# Substitutions in a minibinder against a DAGKc domain-containing protein

The target is a DAGKc domain-containing protein from Embryophyta.

Target sequence: MENHHYDFAMWFCLGFACIDTNIIEFSLLGSFVKGRCTLWRVNDRAVFEPNLHDCASRDYVFVVNPSGANGRTGQQWKRMLPDLSSRLGRQCNIREELTTGPLHAIEIAREAVRDGAAAVIAVGGDGTLHEVLNGFFEDGKLVQSRELHPGPPTALGLIPMGTGSDLARHFRWKLNDKYQAIDRLVKGQKRRIDVGRVQLPEDRIDRYFLNVASLHLSAKAGHIAAMYKKLGNFCYVLGALKAFRAHEDRDLRMRINGGPWTVVPKVTAACVGNAKYFGGGMKIAPTADPFDGSLEVVSLADYKWYDFVLKMHMLYQGTHVHLDKVTTTSVHTFEVEEIEYQSRREDVFVQADGEHLGFLPAKFSILPEQLNFIL

Starting binder: DPLEEKFYKLEQELISPKTTDDEFVKIVNEMLDTDAKILRKEGVDEDEVDEDEKDGKDKVKEYKEVVEKKRQ

Predicted complex (target, then binder):
């Protein structure tokens, strides 16, 4: 008696496969187009078993924005790919997925995770990494349920390229060193990394971050800095100076770890670090560690543009935390609200990992040990 | 506006990787002066402008002391 296996959706779309083979490979529409199946014949009825996890379980999906760093990321990737294929392709199926616009990396990553890929690797900078990260989640939950996914959980990785990666700075990885990047992937060592979560209920936003989320001046500065990307690592400095021109400090209500609400006066900015760096090398949260189950909140109060300028060197060194008007607190949750009704000219911006998300109220929380990260 | 344009040019000089510590201090002091002129032209209260400019210049002095201590 012959036994053939095929995906359930193939049974629905194609009927019976070719009878001349013991194993039949099909391409199916939608989420099953990558599936393979074997057709089994039992009592003159075709019976098949889905092979979905086996088809993708060896896939390393590389998510590349070819336009990153003014096209340099695409060029660097093309130069790296032959060496990567030679060294890593013996262990896995290398899949290249190129993004075509904003938020496309989320879709690519989500489909790859849904298919049970072995790893999804962001190639480029923190923007691509941020989108790939968010592809691991849907509707406030991991896309992969361990109970419904029989293989190892999909890993997250990074090949830092272009002008920089703040997460790579946290790990002290060299930018644009393809041999180190390939070596990390070949060794395949993994640690379970903590993931930050930011929720903006009025904007209906639910996002995840690996580096830093922030609010008010620092978030506005990052938003403006996107217009000065050609200045490289100093675009955030100009963004901050521009943000100060119309900035007003705010009295805000803050709550730490579900405790009592407190009023914090004259907040200029607050940053929530899962890792140490944001803004292209500013060590804003020098004690942040994405493996310790905590977020580091760094709050700045009553700052003027000249305070920022004169202390900018300290931000890059991480020594600003010793200043009188800077407070640092380790948290598991951090909630921020505007005080009901101050007449003002602008709302308080919130961003995470360089994505402008929306406005207060906001809740930040740590999700400990959420993903296998390739180090 | 020539004052706004001057302030913008000073911002560009400030972030230049070629700017020395001594040039940095000079640029910040010039930015403080320019900012004060802009605020006065916009009608901001003279006492507030003077107070902010003094605060900024005092902090520049503190910065110079930190820089000189590091050179030692």
């Amino acid at each position: 008696m012959e036994n053939h296996h095929y995906d359930f959706a193939m049974w629905f779309c194609l009927g019976f496969a070719c009878i001349d083979t013991n194993i039949i490979e099909f391409s199916l529409l939608g989420s099953f187009v990558k599936g393979r199946c074997t057709l089994w014949r039992v009592n003159d009825r075709a019976v098949f078993e889905p092979n979905l996890h086996d088809c993708a379980s060896r896939d390393y999906v590389f998510v590349v924005n070819p336009s990153g760093a003014n096209g340099r990321t695409g060029q660097q990737w093309k130069r790296m790919l032959p060496d990567l294929s030679s060294r890593l392709g013996r262990q896995c199926n290398i899949r290249e997925e190129l993004t075509t616009g904003p938020l496309h990396a989320i879709e690519i990553a989500r489909e790859a995770v849904r298919d049970g890929a072995a790893a999804v690797i962001a190639v480029g900078g923190d923007g691509t990494l941020h989108e790939v990260l968010n592809g691991f989640f849907e509707d406030g939950k991991l896309v992969q349920s361990r109970e419904l996914h029989p293989g190892p959980p999909t890993a997250l990785g990074l090949i830092p390229m272009g002008t920089g990666s703040d997460l790579a700075r946290h790990f002290r990885w060299k930018l644009n060193d393809k041999y180190q990047a390939i070596d990390r992937l070949v060794k395949g060592q993994k640690r379970r990394i903590d993931v930050g979560r930011v929720q903006l209920p009025e904007d209906r936003i639910d996002r995840y971050f690996l580096n830093v989320a922030s609010l008010h001046l620092s978030a506005k500065a990052g938003h403006i800095a996107a217009m000065y990307k050609k200045l490289g690592n100093f675009c955030y400095v100009l963004g901050a100076l521009k943000a100060f021109r119309a900035h007003e400090d705010r009295d805000l209500r803050m709550r730490i770890n579900g405790g009592p609400w407190t009023v914090v006066p004259k907040v200029t900015a607050a940053c929530v670090g899962n890792a140490k760096y944001f803004g292209g090398g500013m060590k804003i949260a020098p004690t942040a560690d994405p493996f310790d189950g905590s977020l580091e909140v760094v709050s700045l109060a009553d700052y003027k543009w000249y305070d920022f300028v004169l202390k900018m060197h300290m931000l890059y060194q991480g020594t600003h935390v010793h200043l009188d008007k800077v407070t640092t607190t380790s948290v598991h949750t951090f909630e921020v609200e505007e005080i009901e009704y101050q007449s003002r000219r602008e709302d308080v911006f919130v961003q995470a990992d360089g994505e402008h998300l929306g406005f207060l109220p906001a809740k930040f929380s740590i999700l400990p040990e959420q993903l296998n990260f390739i180090l | 506006d020539p004052l706004e344009e001057k302030f913008y040019k000073l911002e560009q000089e400030l972030i230049s990787p070629k700017t020395t510590d001594d040039e940095f201090v000079k640029i910040v002091n010039e930015m403080l002066d320019t900012d004060a002129k802009i605020l006065r032209k916009e009608g901001v209260d003279e006492d507030e402008v003077d107070e902010d400019e003094k605060d900024g210049k005092d902090k520049v002095k503190e910065y110079k002391e930190v820089v000189e201590k590091k050179r030692q």

All structures and binding outcomes here are computed predictions, untested by experiment.

## Helix 1 and neighboring sites

Trial 1 makes the binder substitutions Y8D, E13R, I15V and D35E. Originally, Y8 contacts target K242, I15 meets target V237 and L238, and E13 has no steady partner. D35 forms a salt bridge with target R245 and a hydrogen bond with target W305. Predicted binding is far weaker, and the variant cannot be placed reliably, leaving the cause unresolved. The starting design remains the parent, meaning the best design so far.

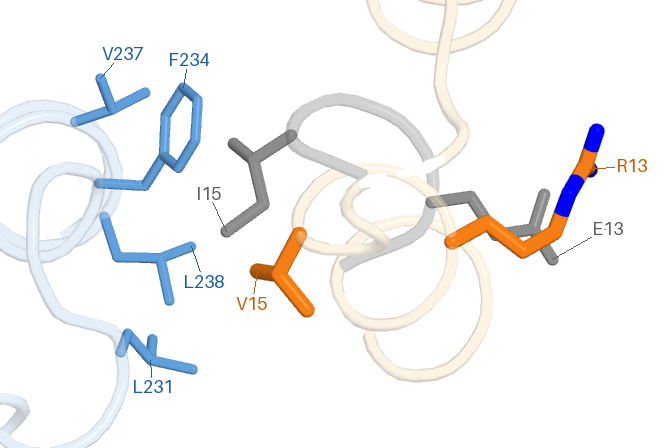
I15V and E13R overlaid on the parent's pose near target L231, F234, V237 and L238 (old side chains gray, new orange, target blue). Throughout, dashed lines are the polar contacts of just the one model drawn; only those that persist from model to model count as bonds in the text.

Trial 2 combines Y8F, E11D, I15M and D35N. Besides three positions just described, this alters E11, which contacts L241 and pairs with K242 (residues numbered above 200 are always the target's). The variant underperforms in silico and is dropped. F8 and D11 meet L238, M15 reaches F234 and M312, and N35 hydrogen-bonds to R245 instead of W305. Salt bridges to K242, R245 and K304 disappear, which may collectively outweigh the new packing.

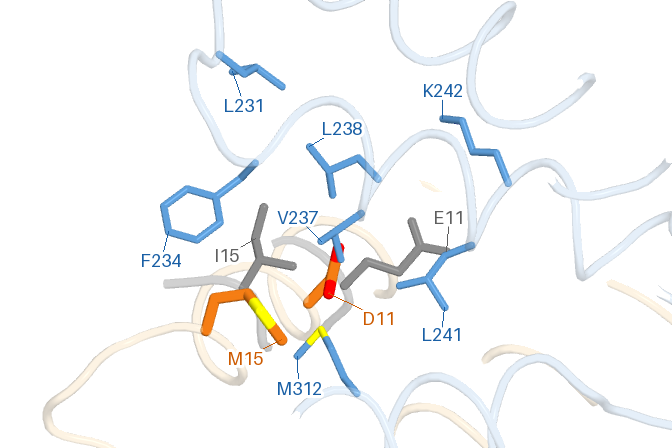
I15M and E11D with target F234, L238, L241, K242 and M312.

Trial 3 introduces E4A, E11P, V28R and D55V. In the parent, E4 grazes R245, E11 pairs with K242, V28 rests against V309 and L310, and D55 hydrogen-bonds to Y306. The set is predicted to impair binding severely and is discarded. No dependable complex emerges; proline may disrupt helix 1, and arginine probably suits the nonpolar patch poorly.

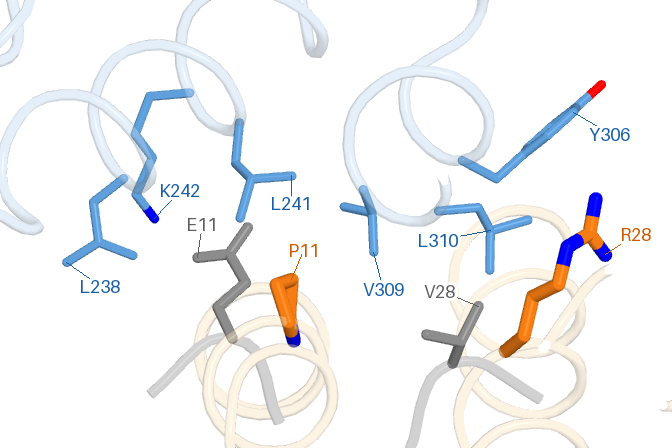
E11P and V28R overlaid on the parent's pose near target L241, K242, V309 and L310.

Trial 4 tests E11M, F24Y, D52R and V66Y. E11 lies against L241 and K242, F24 skims V309 and L310, D52 pairs with K304, and V66 has no lasting contact. This variant outperforms the parent in silico and replaces it. In a shifted pose, M11 retains L241, Y24 hydrogen-bonds to the V309 backbone, R52 lies against Y306, and Y66 reaches H313. These additions plausibly offset the lost salt bridges, although no substitution can be credited individually.

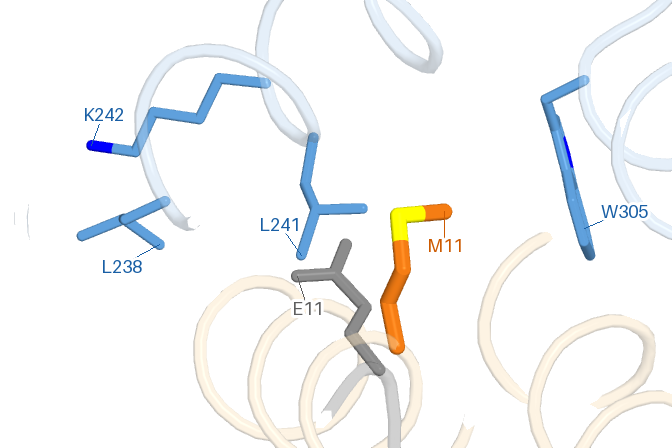
E11M with target L238, L241, K242 and W305.

Trial 5 pairs Y8F with Q12F. Y8 now touches L241 and K242, while Q12 lacks a consistent partner. Predicted binding is essentially unchanged, so the parent stays. F8 meets L238 and F12 only brushes F234, suggesting that the tyrosine hydroxyl is dispensable and the extra ring adds little.

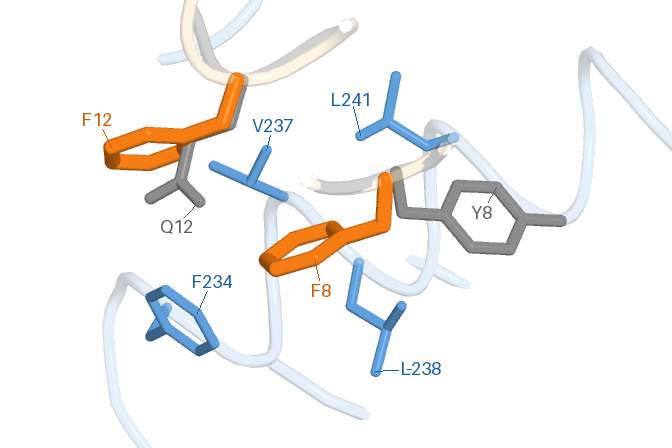
Y8F and Q12F near target F234, L238 and L241, with the parent overlaid on the new pose.

## The W305–L310 patch and its surroundings

Trial 6 makes F7R, L14Y, L32Q and D35E. F7 and D35 both engage R245 and W305, L14 contacts V309, and L32 sits against W305 and Y306. The variant underperforms greatly in silico and is rejected. Its placement is uncertain, but polar replacements for F7 and L32 could weaken the nonpolar cover around W305, and Y14 may crowd V309.

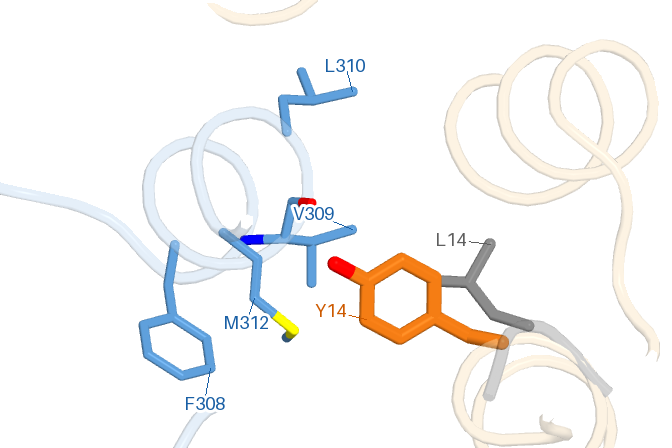
L14Y overlaid on the parent's pose near target F308, V309, L310 and M312.

Trial 7 combines L14I, L32M, L39I and G56D. L14 and L32 contact V309 and the W305–Y306 pair, respectively; L39 grazes R245, and G56 lightly touches Y306 and L310. Predicted binding is much weaker, and the parent stands. With no reliable complex, one tentative explanation is that D56 forces bulk and charge into a space suited to glycine.

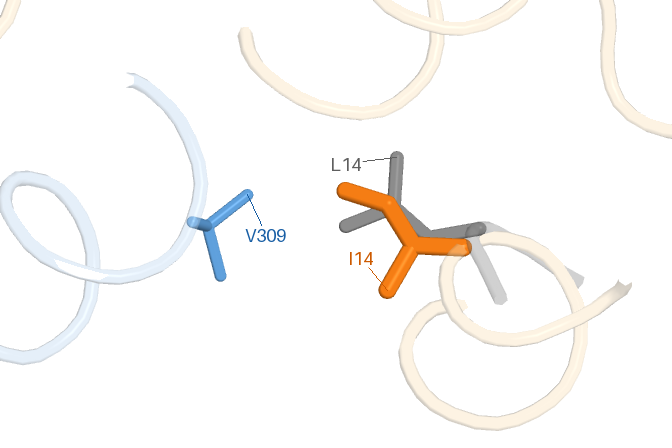
L14I overlaid on the parent's pose beside target V309.

Trial 8 tests I15V alone, shortening a helix 1 side chain that touches V237. Predicted binding holds about level, and I15 is retained. V15 contacts F234 and V237, while binder E4 gains a salt bridge to R245. A smaller hydrophobic residue apparently suffices, so this substitution alone is unlikely to explain trial 1.

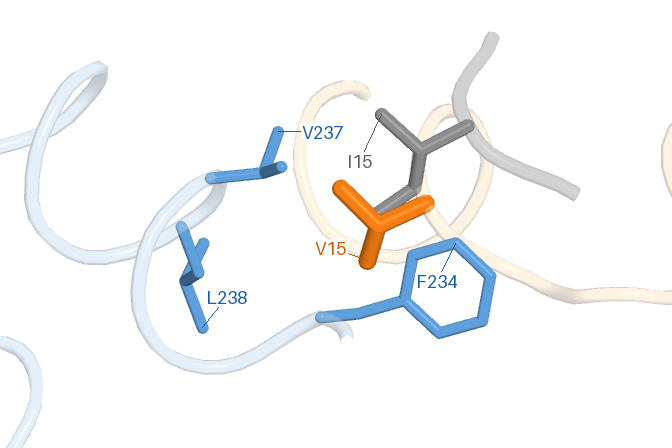
I15V with target F234, V237 and L238.

Trial 9 introduces L32E on helix 2 and D55H on helix 3. L32 contacts W305 and Y306, and D55 hydrogen-bonds to Y306. The pair is predicted to impair binding greatly and is not kept. E32 retains only W305, H55 touches Y306 without the hydrogen bond, and binder R52 and V60 lose Y306 and L310, respectively. Placing a carboxylate among aromatic rings and loosening the hold on Y306 could both be costly.

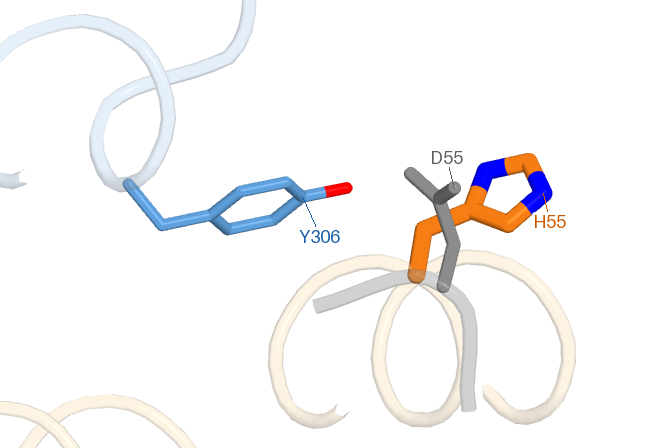
D55H with target Y306.

Trial 10 isolates D35E on helix 2, where aspartate pairs with R245 and hydrogen-bonds to W305. The substitution is predicted to improve binding and enters the parent. E35 keeps its W305 interactions, R245 pairs with binder E4 instead, and binder V28 gains contact with W305. Binder D55 also escapes the like charge of D307, although R52 approaches that of K304. The longer side chain may let this binder settle more favorably, but the contacts give no decisive explanation.

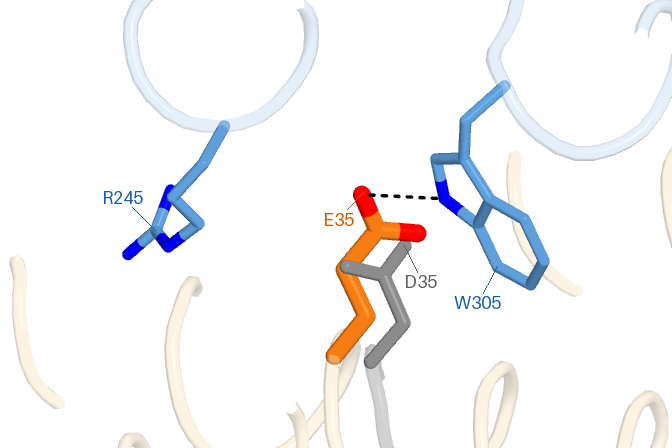
D35E with target R245 and W305.

## The flanks along helices 1 and 3

Trial 11 makes Y8E and Q12Y, where Y8 rests on K242 and Q12 has no stable contact. Predicted binding is stronger, and both substitutions carry forward. E8 forms a salt bridge with K242, and Y12 lies against L238. Charge pairing beside nonpolar packing likely suits this mixed surface, though their contributions are not separated.

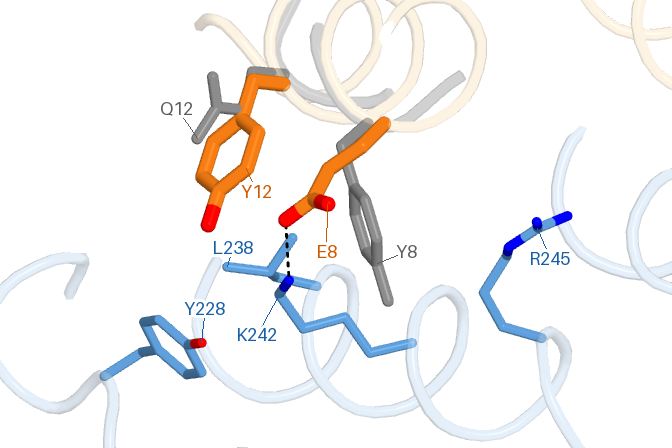
Y8E and Q12Y with target Y228, L238, K242 and R245.

Trial 12 tests Y12E, M31Y, K59Y and Y63M. Y12, M31 and Y63 contact L238, W305 and L310, respectively, while K59 pairs with D307. In silico, the variant underperforms by a wide margin, leaving the parent in place. No trustworthy pose results; losing the K59 charge, crowding W305 or putting an acid beside L238 might each contribute.

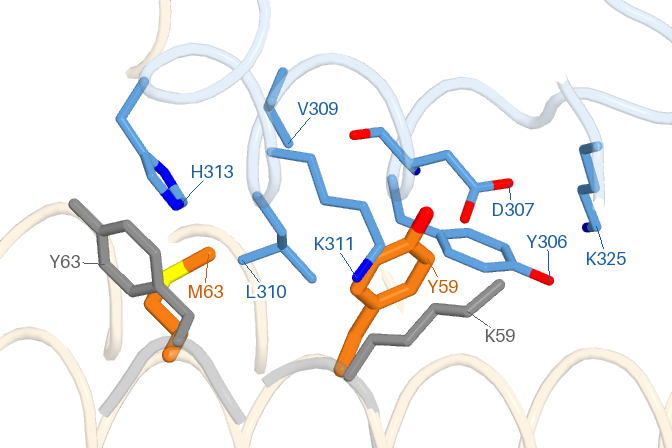
K59Y and Y63M overlaid on the parent's pose near target Y306, D307, L310 and K325.

Trial 13 combines F7M, Y12W, E62D and Y63T. F7 contacts R245 and W305, Y12 meets L238, E62 brushes K311, and Y63 rests on L310. The substitutions are predicted to impair binding and are set aside. W12 extends to Y228 and L231, and T63 still touches L310, but M7 loses W305 and binder Y66 loses H313. The wider reach at position 12 seemingly cannot compensate.

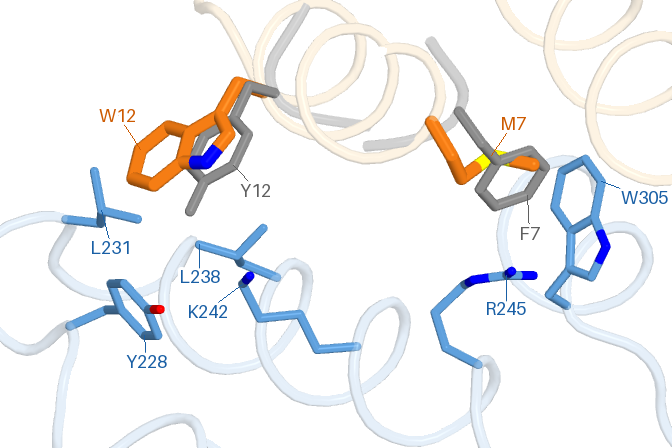
Y12W and F7M with target Y228, L231, L238, R245 and W305.

## Around W305, Y306 and K311

Trial 14 introduces F7W, L14M, M31W and D55Y. F7 and M31 both touch W305, L14 meets V309, and D55 hydrogen-bonds to Y306. Predicted binding is far weaker, so none is adopted. The variant finds no well-defined position, possibly because the larger rings overfill the space around W305 and Y306.

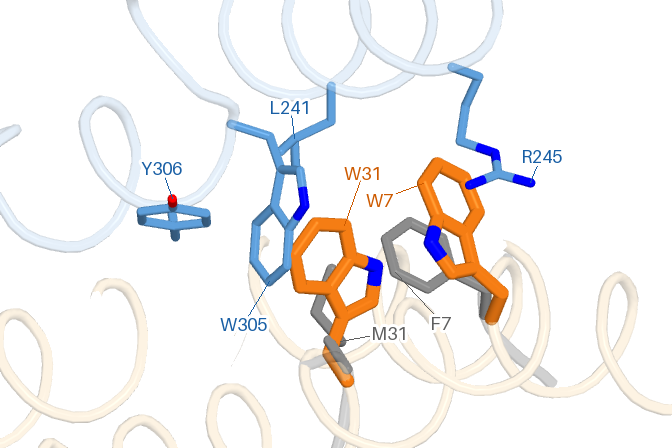
F7W and M31W overlaid on the parent's pose near target L241, R245, W305 and Y306.

Trial 15 makes E62Q, neutralizing a helix 3 residue that only grazes K311. The variant performs comparably in silico, and the parent keeps E62. Q62 makes no persistent contact, consistent with a peripheral position whose charge matters little.

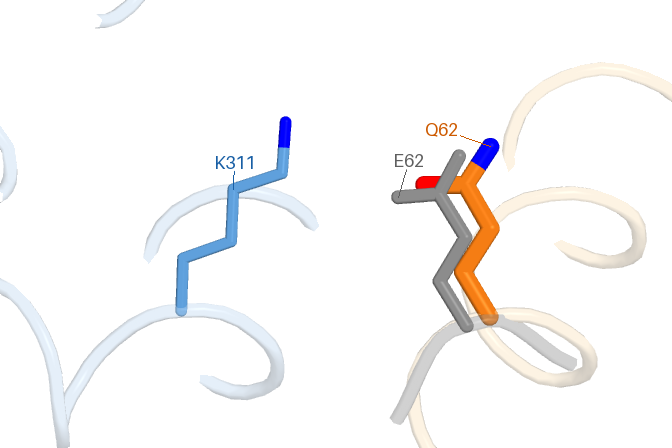
E62Q with target K311.

Trial 16 applies E35D to the glutamate that lies against W305 and hydrogen-bonds to it. Little change in binding is predicted, so E35 stays. D35 preserves those interactions and regains the R245 salt bridge, while binder D55 again nears the like-charged D307. These effects may cancel, and the advantage of glutamate in trial 10 may depend on the surrounding sequence.

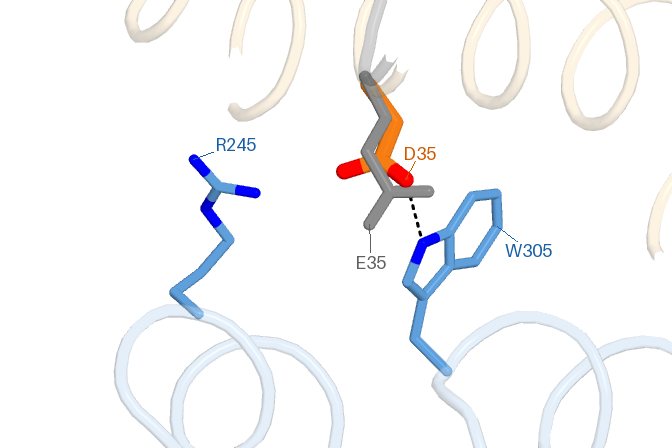
E35D with target R245 and W305.

## The whole interface

The best design comes from trial 11 and carries Y8E, E11M, Q12Y, F24Y, D35E, D52R and V66Y. Its interface is confidently modelled, and its predicted binding is far stronger than the starting design's.

Final binder: DPLEEKFEKLMYELISPKTTDDEYVKIVNEMLDTEAKILRKEGVDEDEVDEREKDGKDKVKEYKEYVEKKRQ

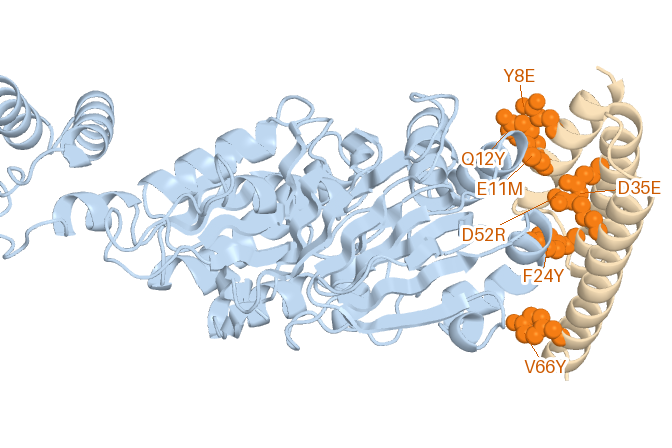
The final complex, with the target pale blue, the binder pale orange and side chains that differ from the start as orange spheres.

The predictions favor a hydrophobic center: binder F7, V28, M31 and L32 around target W305, L14 against V309, and V60 and Y63 against L310. Polar partners border it, with an acid at position 35 hydrogen-bonding to W305, D55 doing so to Y306, and K59 pairing with D307. Support for most of these positions comes from combined substitutions, so their individual importance is uncertain.

On the flanks, the favored design places acids at positions 4 and 8 opposite R245 and K242, methionine at 11 against L241, and arginine at 52 against Y306. Tyrosines at 12, 24 and 66 reach L238, the V309 backbone and H313. Positions 15, 35 and 62 tolerate the conservative substitutions tested singly. The predictions disfavor combinations that put charge or larger rings into the hydrophobic center, remove the polar interactions of D55 or K59, or place proline within helix 1.